# Refining a nanobody against a Bacillaceae glutaredoxin family protein

The target, a glutaredoxin family protein from Bacillaceae: MNIVVYSHSNCIYCNHQKQWMEENNIEFQEKDIKNDQESYMEFLKIKAPGTPFTIIKTKKTEHQIIGFNKEQLTKLLLQPNRMEQ

The starting nanobody, numbered sequentially along its chain: QVQLVESGGGVVQPGRSLRLSCAASGSISSIFVMGWYRQAPGKQRELVASILISNGNTNYADSVKGRFTISRDNSKNTMYLQMNSLKPEDTAVYYCYAFVARYYNPGFDLFEDYWGQGTQVTVSS

In silico complex, binder last:
């Protein structure tokens, strides 16, 4: 499973999502669209409407999550293989 | 909101130069990227050059590398495209472009594309 988050430093919801992912021990690659030309160009090509924009790739599927959607991220990343600690 | 106004287009002979200008106004502090696109008759709009506002890094289409230069002035209100060694295949309408963050609730920051009205560049003998 591969997780990419397109973000920028002035994005309040990006910072909230990254903090939530770190607290739940979810590894991800951050792509900074403000300071990295390649990340900006990728963001344009995927036609994402805004940040945070999260792409979750498995062997069979790809999920694209618009915004910090905690409910959807929990469903995809913390269930059913997640035990409360 | 952001408004973009281009100028500097015209008719020139092959091998000559033109300098395009794009004046930006409005909520310019929210601009992440500025750039130039062009559209020739019957073709799709294509990226020519872009500049990241935060650090000044530039990107160019392969067809214009070494001939065109994108820049901004110190006030950062105006962007330029210096077009040297112009060829007939550079003939197109050139559009100023801005990629702008809108801090819009709920749950994420939106981005919007802003376009100028376009300026015609014609390279012909």
């Amino acid at each position: 499973m591969n997780i990419v988050v397109y973000s920028h430093s002035n994005c309040i919801y990006c910072n909230h999502q990254k903090q939530w992912m770190e607290e739940n021990n979810i590894e991800f690659q951050e792509k900074d669209i403000k300071n990295d030309q390649e990340s900006y160009m990728e963001f344009l090509k995927i036609k994402a409407p805004g940040t945070p924009f999260t792409i979750i790739k498995t062997k069979k599927t790809e999920h694209q999550i618009i915004g910090f959607n905690k409910e959807q991220l929990t469903k995809l990343l913390l269930q059913p293989n997640r035990m409360e600690q | 909101q952001v408004q973009l106004v281009e100028s500097g287009g015209g008719v020139v002979q092959p091998g000559r130069s033109l300098r395009l200008s794009c004046a930006a106004s409005g909520s310019i502090s929210s601009i992440f990227v500025m750039g130039w696109y062009r559209q020739a008759p019957g073709k799709q709009r294509e990226l020519v050059a872009s500049i990241l506002i935060s650090n000044g890094n530039t990107n160019y289409a392969d067809s214009v590398k070494g001939r065109f230069t994108i820049s901004r002035d110190n006030s950062k209100n105006t962007m330029y495209l210096q077009m040297n060694s112009l060829k007939p295949e550079d003939t197109a309408v050139y559009y100023c472009y801005a990629f702008v963050a809108r801090y819009y609730n709920p749950g994420f920051d939106l981005f919007e594309d802003y376009w100028g009205q376009g300026t015609q560049v014609t390279v012909s003998s």

Every structure here, like every gain, loss or tie, is computed rather than measured.

## Round 1

The starting design, our first baseline, has no reliably modelled position on the target. Claim: changing its CDR3 from D to H at position 109 makes a better binder. Agree or disagree?

Result: Disagree; it is predicted to bind worse. The variant cannot be placed either, so no contact explains why.

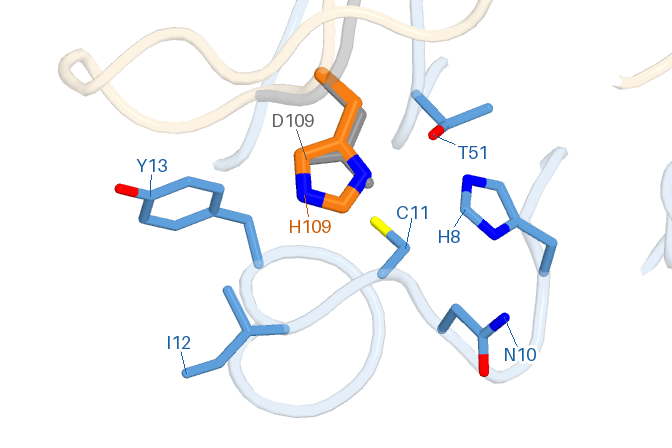
D to H at position 109, with the old side chain gray, the new one orange, and target H8, N10, C11, I12, Y13 and T51 blue. Throughout, dashed lines are the polar contacts of just the one model drawn; the text counts only contacts that most of the models share.

## Round 2

How do two CDR3 changes, Y to H at position 103 and G to D at position 107, affect complex formation?

Result: It is predicted to be disfavored. Contacts remain unknown, and neither change can be blamed alone.

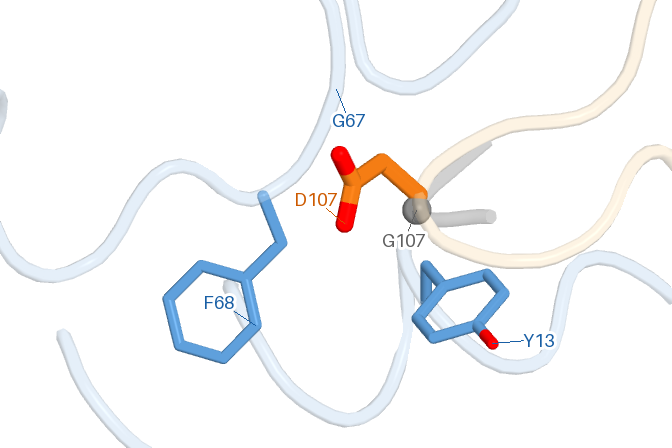
G to D at position 107, with target Y13, G67 and F68.

## Round 3

Two CDR2 side chains shrink: L to V at position 52 and S to A at position 54. Is binding tighter or looser than the baseline's?

Result: Looser, by prediction. With no dependable structure, the cause stays open.

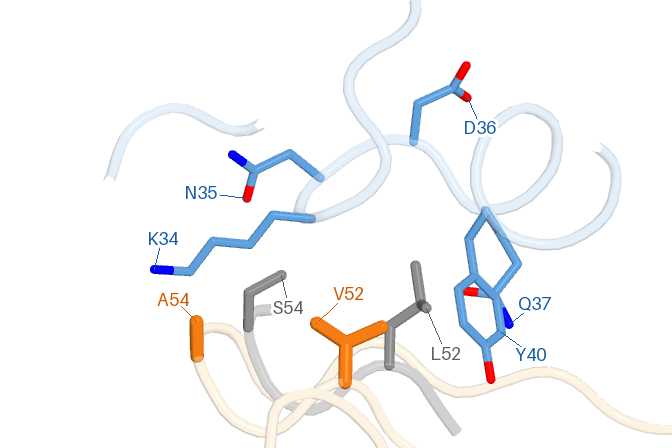
L to V at position 52 and S to A at position 54, with target K34 through Q37 and Y40.

## Round 4

Claim: F to L at position 32, which removes an aromatic ring from CDR1, improves binding. Agree or disagree?

Result: Disagree; predicted binding is worse, and the nanobody's placement is still uncertain.

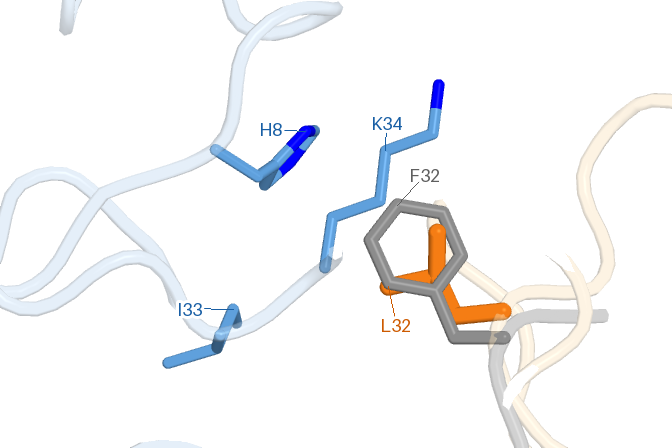
F to L at position 32, with target H8, I33 and K34.

## Round 5

N to D at position 55 in CDR2 and G to E at position 107 in CDR3 each add negative charge. What happens to complex formation?

Result: It is predicted to be disfavored. No reliable contacts show whether charge is the cause.

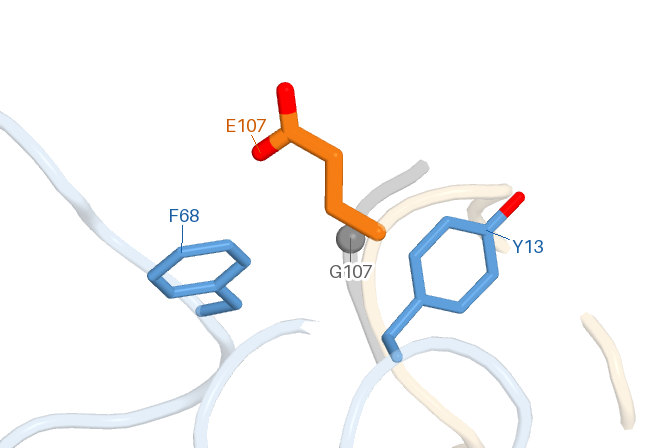
G to E at position 107, with target Y13 and F68.

## Round 6

Y to N at position 104 trades a CDR3 ring for a small amide. Is this a tighter or a looser binder than the starting design?

Result: Far tighter, by prediction, and it becomes the baseline. The complex now takes a definite shape, yet binder N104 makes no lasting target contact. The benefit may be indirect, perhaps through how the loop folds.

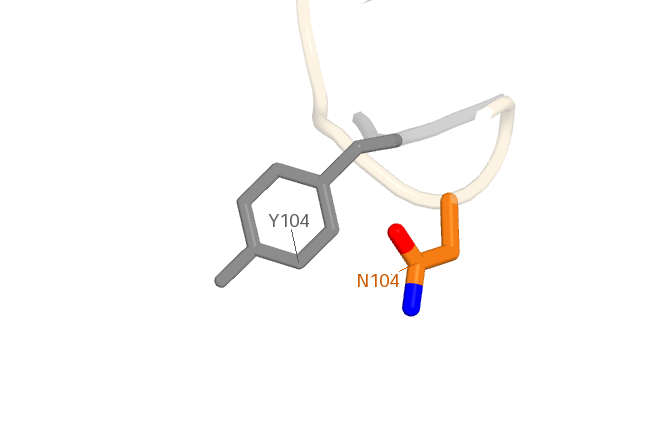
Y to N at position 104, with no target residue near enough to draw.

## Round 7

In CDR3, N105 grazes target Y13, and the G107 backbone hydrogen-bonds to that same tyrosine. Claim: N to Y at position 105 with G to L at position 107 beats the baseline. Agree or disagree?

Result: Disagree; predicted binding is far worse. Binder Y105 still only grazes target Y13, while binder L107 bonds backbone to backbone with target F68. The added bulk may strain the loop, though either change could be responsible.

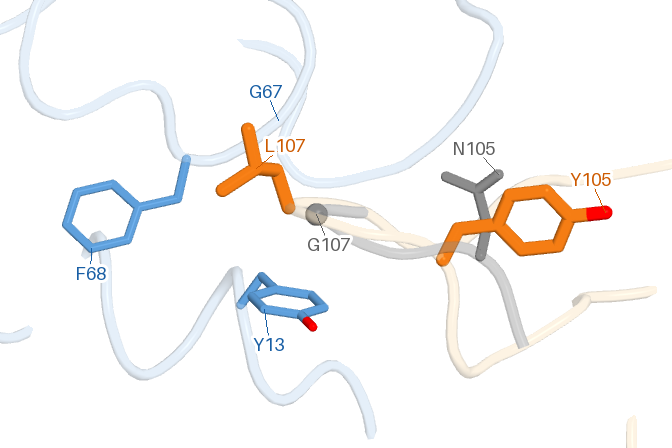
N to Y at position 105 and G to L at position 107, with target Y13, G67 and F68.

## Round 8

In this baseline, binder F32 rests against target H8 and K34. What does F to L at position 32 do to complex formation here?

Result: It is predicted to be strongly disfavored, and the nanobody loses its defined placement. Leucine probably cannot match the broad, flat surface that the ring offers those residues.

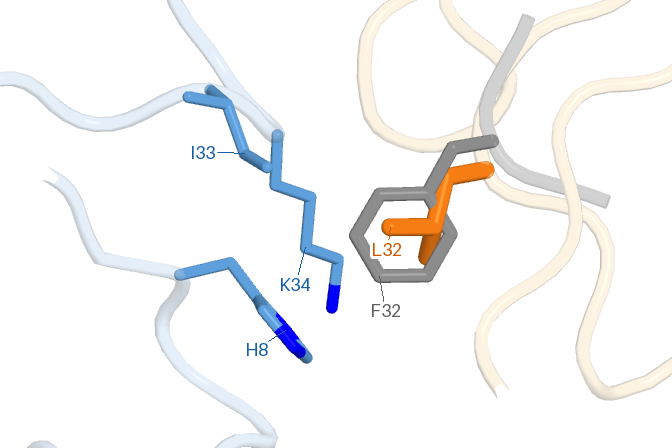
F to L at position 32, beside target H8, I33 and K34.

## Round 9

G to N at position 107 adds a side chain where the CDR3 backbone bonds to target Y13. Is binding tighter or looser?

Result: Far looser, by prediction, with no dependable arrangement of the complex. Glycine allows backbone angles and close approaches that other residues resist, which may be why every replacement tried here accompanies a loss.

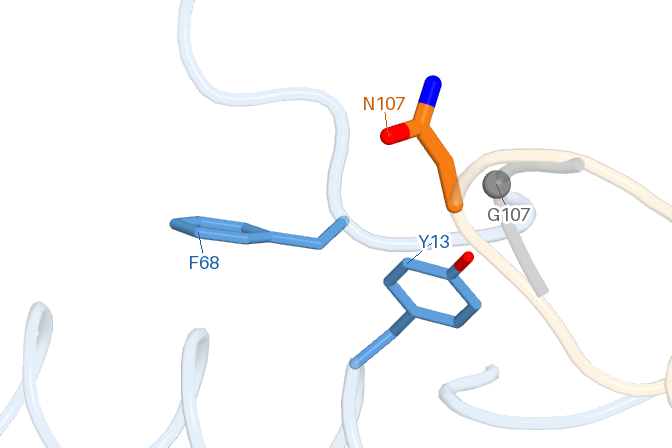
G to N at position 107, with target Y13 and F68.

## Round 10

N55 in CDR2 hydrogen-bonds to the backbone of target N35. Claim: N to E at position 55 makes a better binder. Agree or disagree?

Result: Disagree; it is predicted to bind far worse and cannot be reliably placed. Asparagine can donate a hydrogen bond to a backbone carbonyl. Charged glutamate cannot, nor can the aspartate of round 5, which may explain the loss.

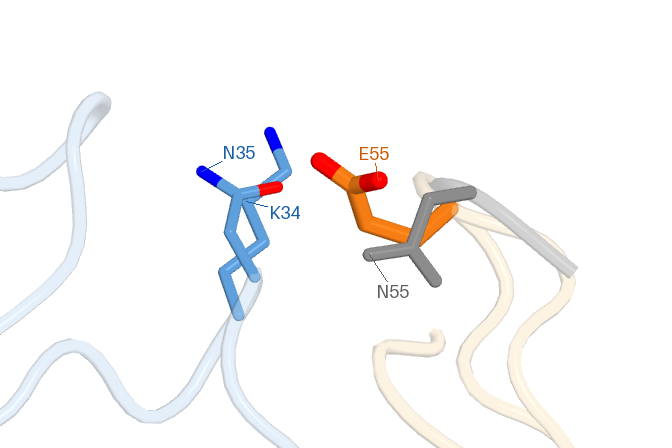
N to E at position 55, with target K34 and N35.

## Round 11

The backbone of N57 in CDR2 hydrogen-bonds to target Q37, and F108 in CDR3 lies against target G50, I66 and G67. How does complex formation respond to N to S at position 57 plus F to G at position 108?

Result: It is predicted to be favored, and both changes enter the baseline. Binder S57 keeps the backbone bond, while G108 only brushes target Y13, T51 and P52. Binder G107 trades its bond to target Y13 for one to the backbone of target F68, and binder D109 now meets target C11.

A second glycine may let CDR3 settle more comfortably, but neither change is tested alone. The F68 bond is no guarantee of improvement, since it also appears in round 7.

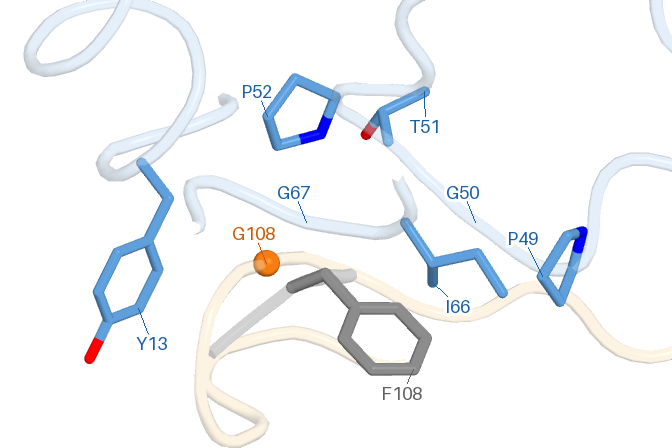
F to G at position 108, with target Y13, P49 through P52, I66 and G67.

## Round 12

Binder F32 still leans on target H8 and K34. Relative to the updated baseline, does F to L at position 32 tighten or loosen binding?

Result: It loosens predicted binding. L32 holds no steady contact with the target, and a new contact between binder Y103 and target N10 apparently fails to compensate.

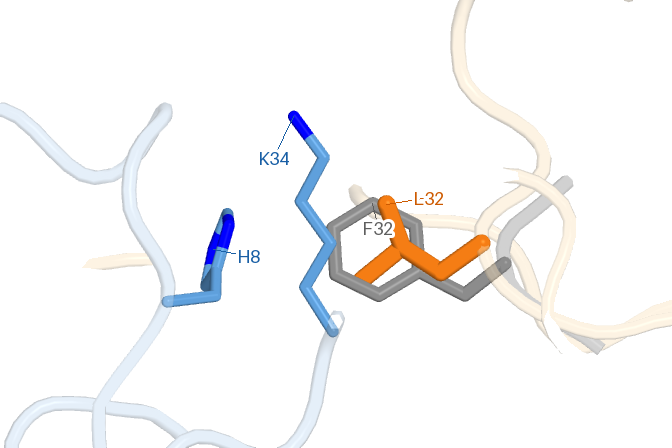
F to L at position 32, with target H8 and K34.

## Round 13

F111 in CDR3 sits among target H8, I33, F43, G50 and T51. Claim: F to I at position 111 improves binding. Agree or disagree?

Result: Disagree; predicted binding is far worse, and the placement becomes uncertain. Isoleucine is also hydrophobic, but its smaller, branched shape probably fills this site poorly.

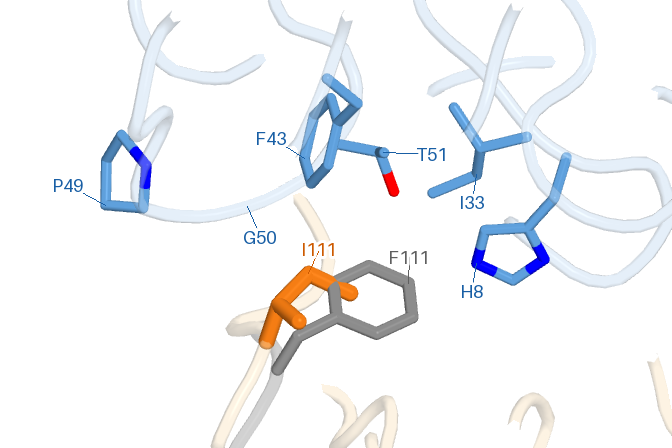
F to I at position 111, with target H8, I33, F43 and P49 through T51.

## Round 14

N to D at position 105 puts a charge where CDR3 lightly touches target Y13. What is the effect on complex formation?

Result: It is predicted to be disfavored. Binder D105 touches that tyrosine just as lightly, so the contacts do not explain the decline.

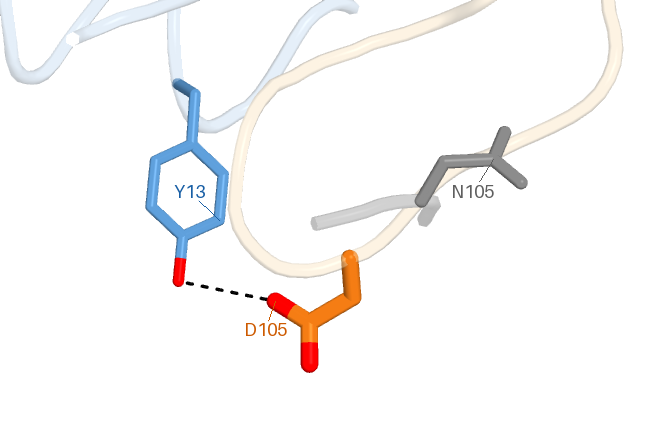
N to D at position 105, with target Y13.

## Round 15

Y to F at position 103 removes the hydroxyl from a CDR3 ring lying against target H8. Is the variant tighter or looser?

Result: Neither; predicted affinity is about the same, and the baseline keeps Y103. F103 makes the same contact, suggesting that the hydroxyl adds little.

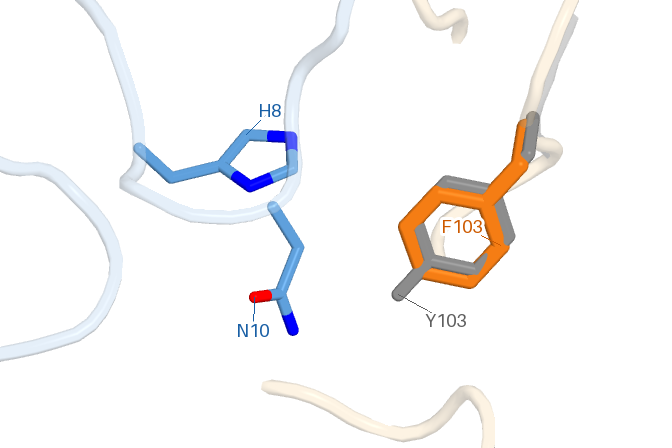
Y to F at position 103, with target H8 and N10.

## Round 16

S50 in CDR2 hydrogen-bonds to target Q37. Claim: S to A at position 50 gives a better binder. Agree or disagree?

Result: Disagree; it is predicted to bind worse. Binder A50 has no persistent target contact, so the lost hydroxyl and its bond are the likely cost.

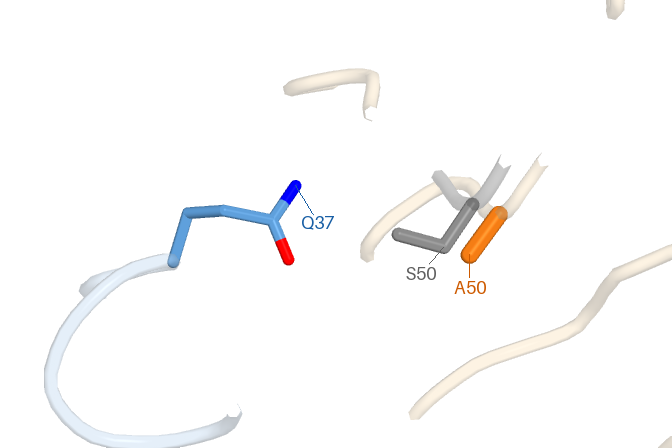
S to A at position 50, with target Q37.

## Round 17

V33 in CDR1 presses against target Y40. What does V to A at position 33 do to complex formation?

Result: It is predicted to be favored, and the change is kept. Binder A33 still meets target Y40, and binder S50 gains a backbone hydrogen bond to target Q37. The smaller side chain may let the surfaces fit more closely.

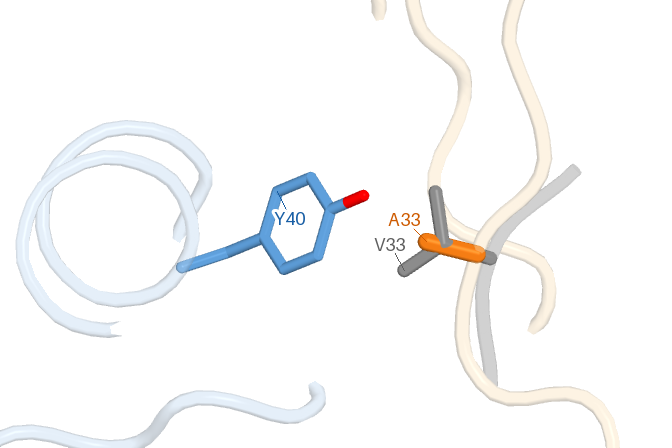
V to A at position 33, with target Y40.

## What the target wants from a binder

The best design comes from round 17 and is predicted to bind far better than the start. It carries Y to N at position 104, N to S at position 57, F to G at position 108 and V to A at position 33.

Its sequence: QVQLVESGGGVVQPGRSLRLSCAASGSISSIFAMGWYRQAPGKQRELVASILISNGSTNYADSVKGRFTISRDNSKNTMYLQMNSLKPEDTAVYYCYAFVARYNNPGGDLFEDYWGQGTQVTVSS

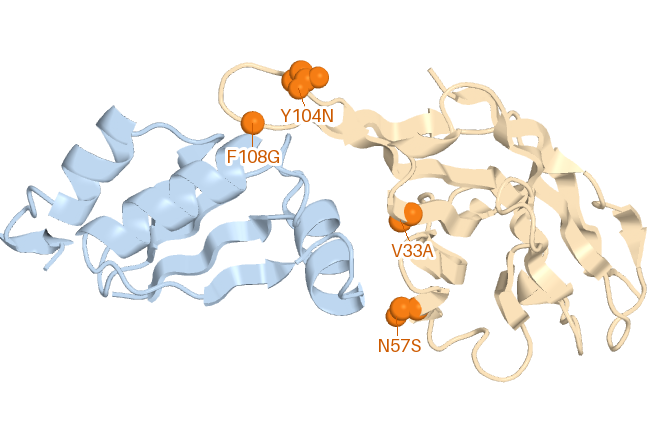
The final complex, with the target pale blue, the binder pale orange and the changed side chains as orange spheres.

The predictions favor aromatic rings at two binder positions: F32 against target H8 and K34, and F111 against target I33, F43, G50 and T51. Target Y40 suits a small neighbor at binder position 33. It also meets binder L52 and F99, neither of which is tested alone.

In CDR2, they favor neutral, hydrogen-bonding side chains: S50 for target Q37, and N55 for the backbone of target N35.

In CDR3, they favor asparagine over tyrosine at 104 and glycine at 107, with G108 supported only in company with S57. The backbones of binder G107, D109 and F111 pair with those of target F68, T51 and P49, respectively. D109 also hydrogen-bonds to target H8.

The predictions argue against aliphatic substitutes for the rings at binder positions 32 and 111, acids at 55 or 105, histidine at 109, removing the hydroxyl at 50, and adding a side chain at 107.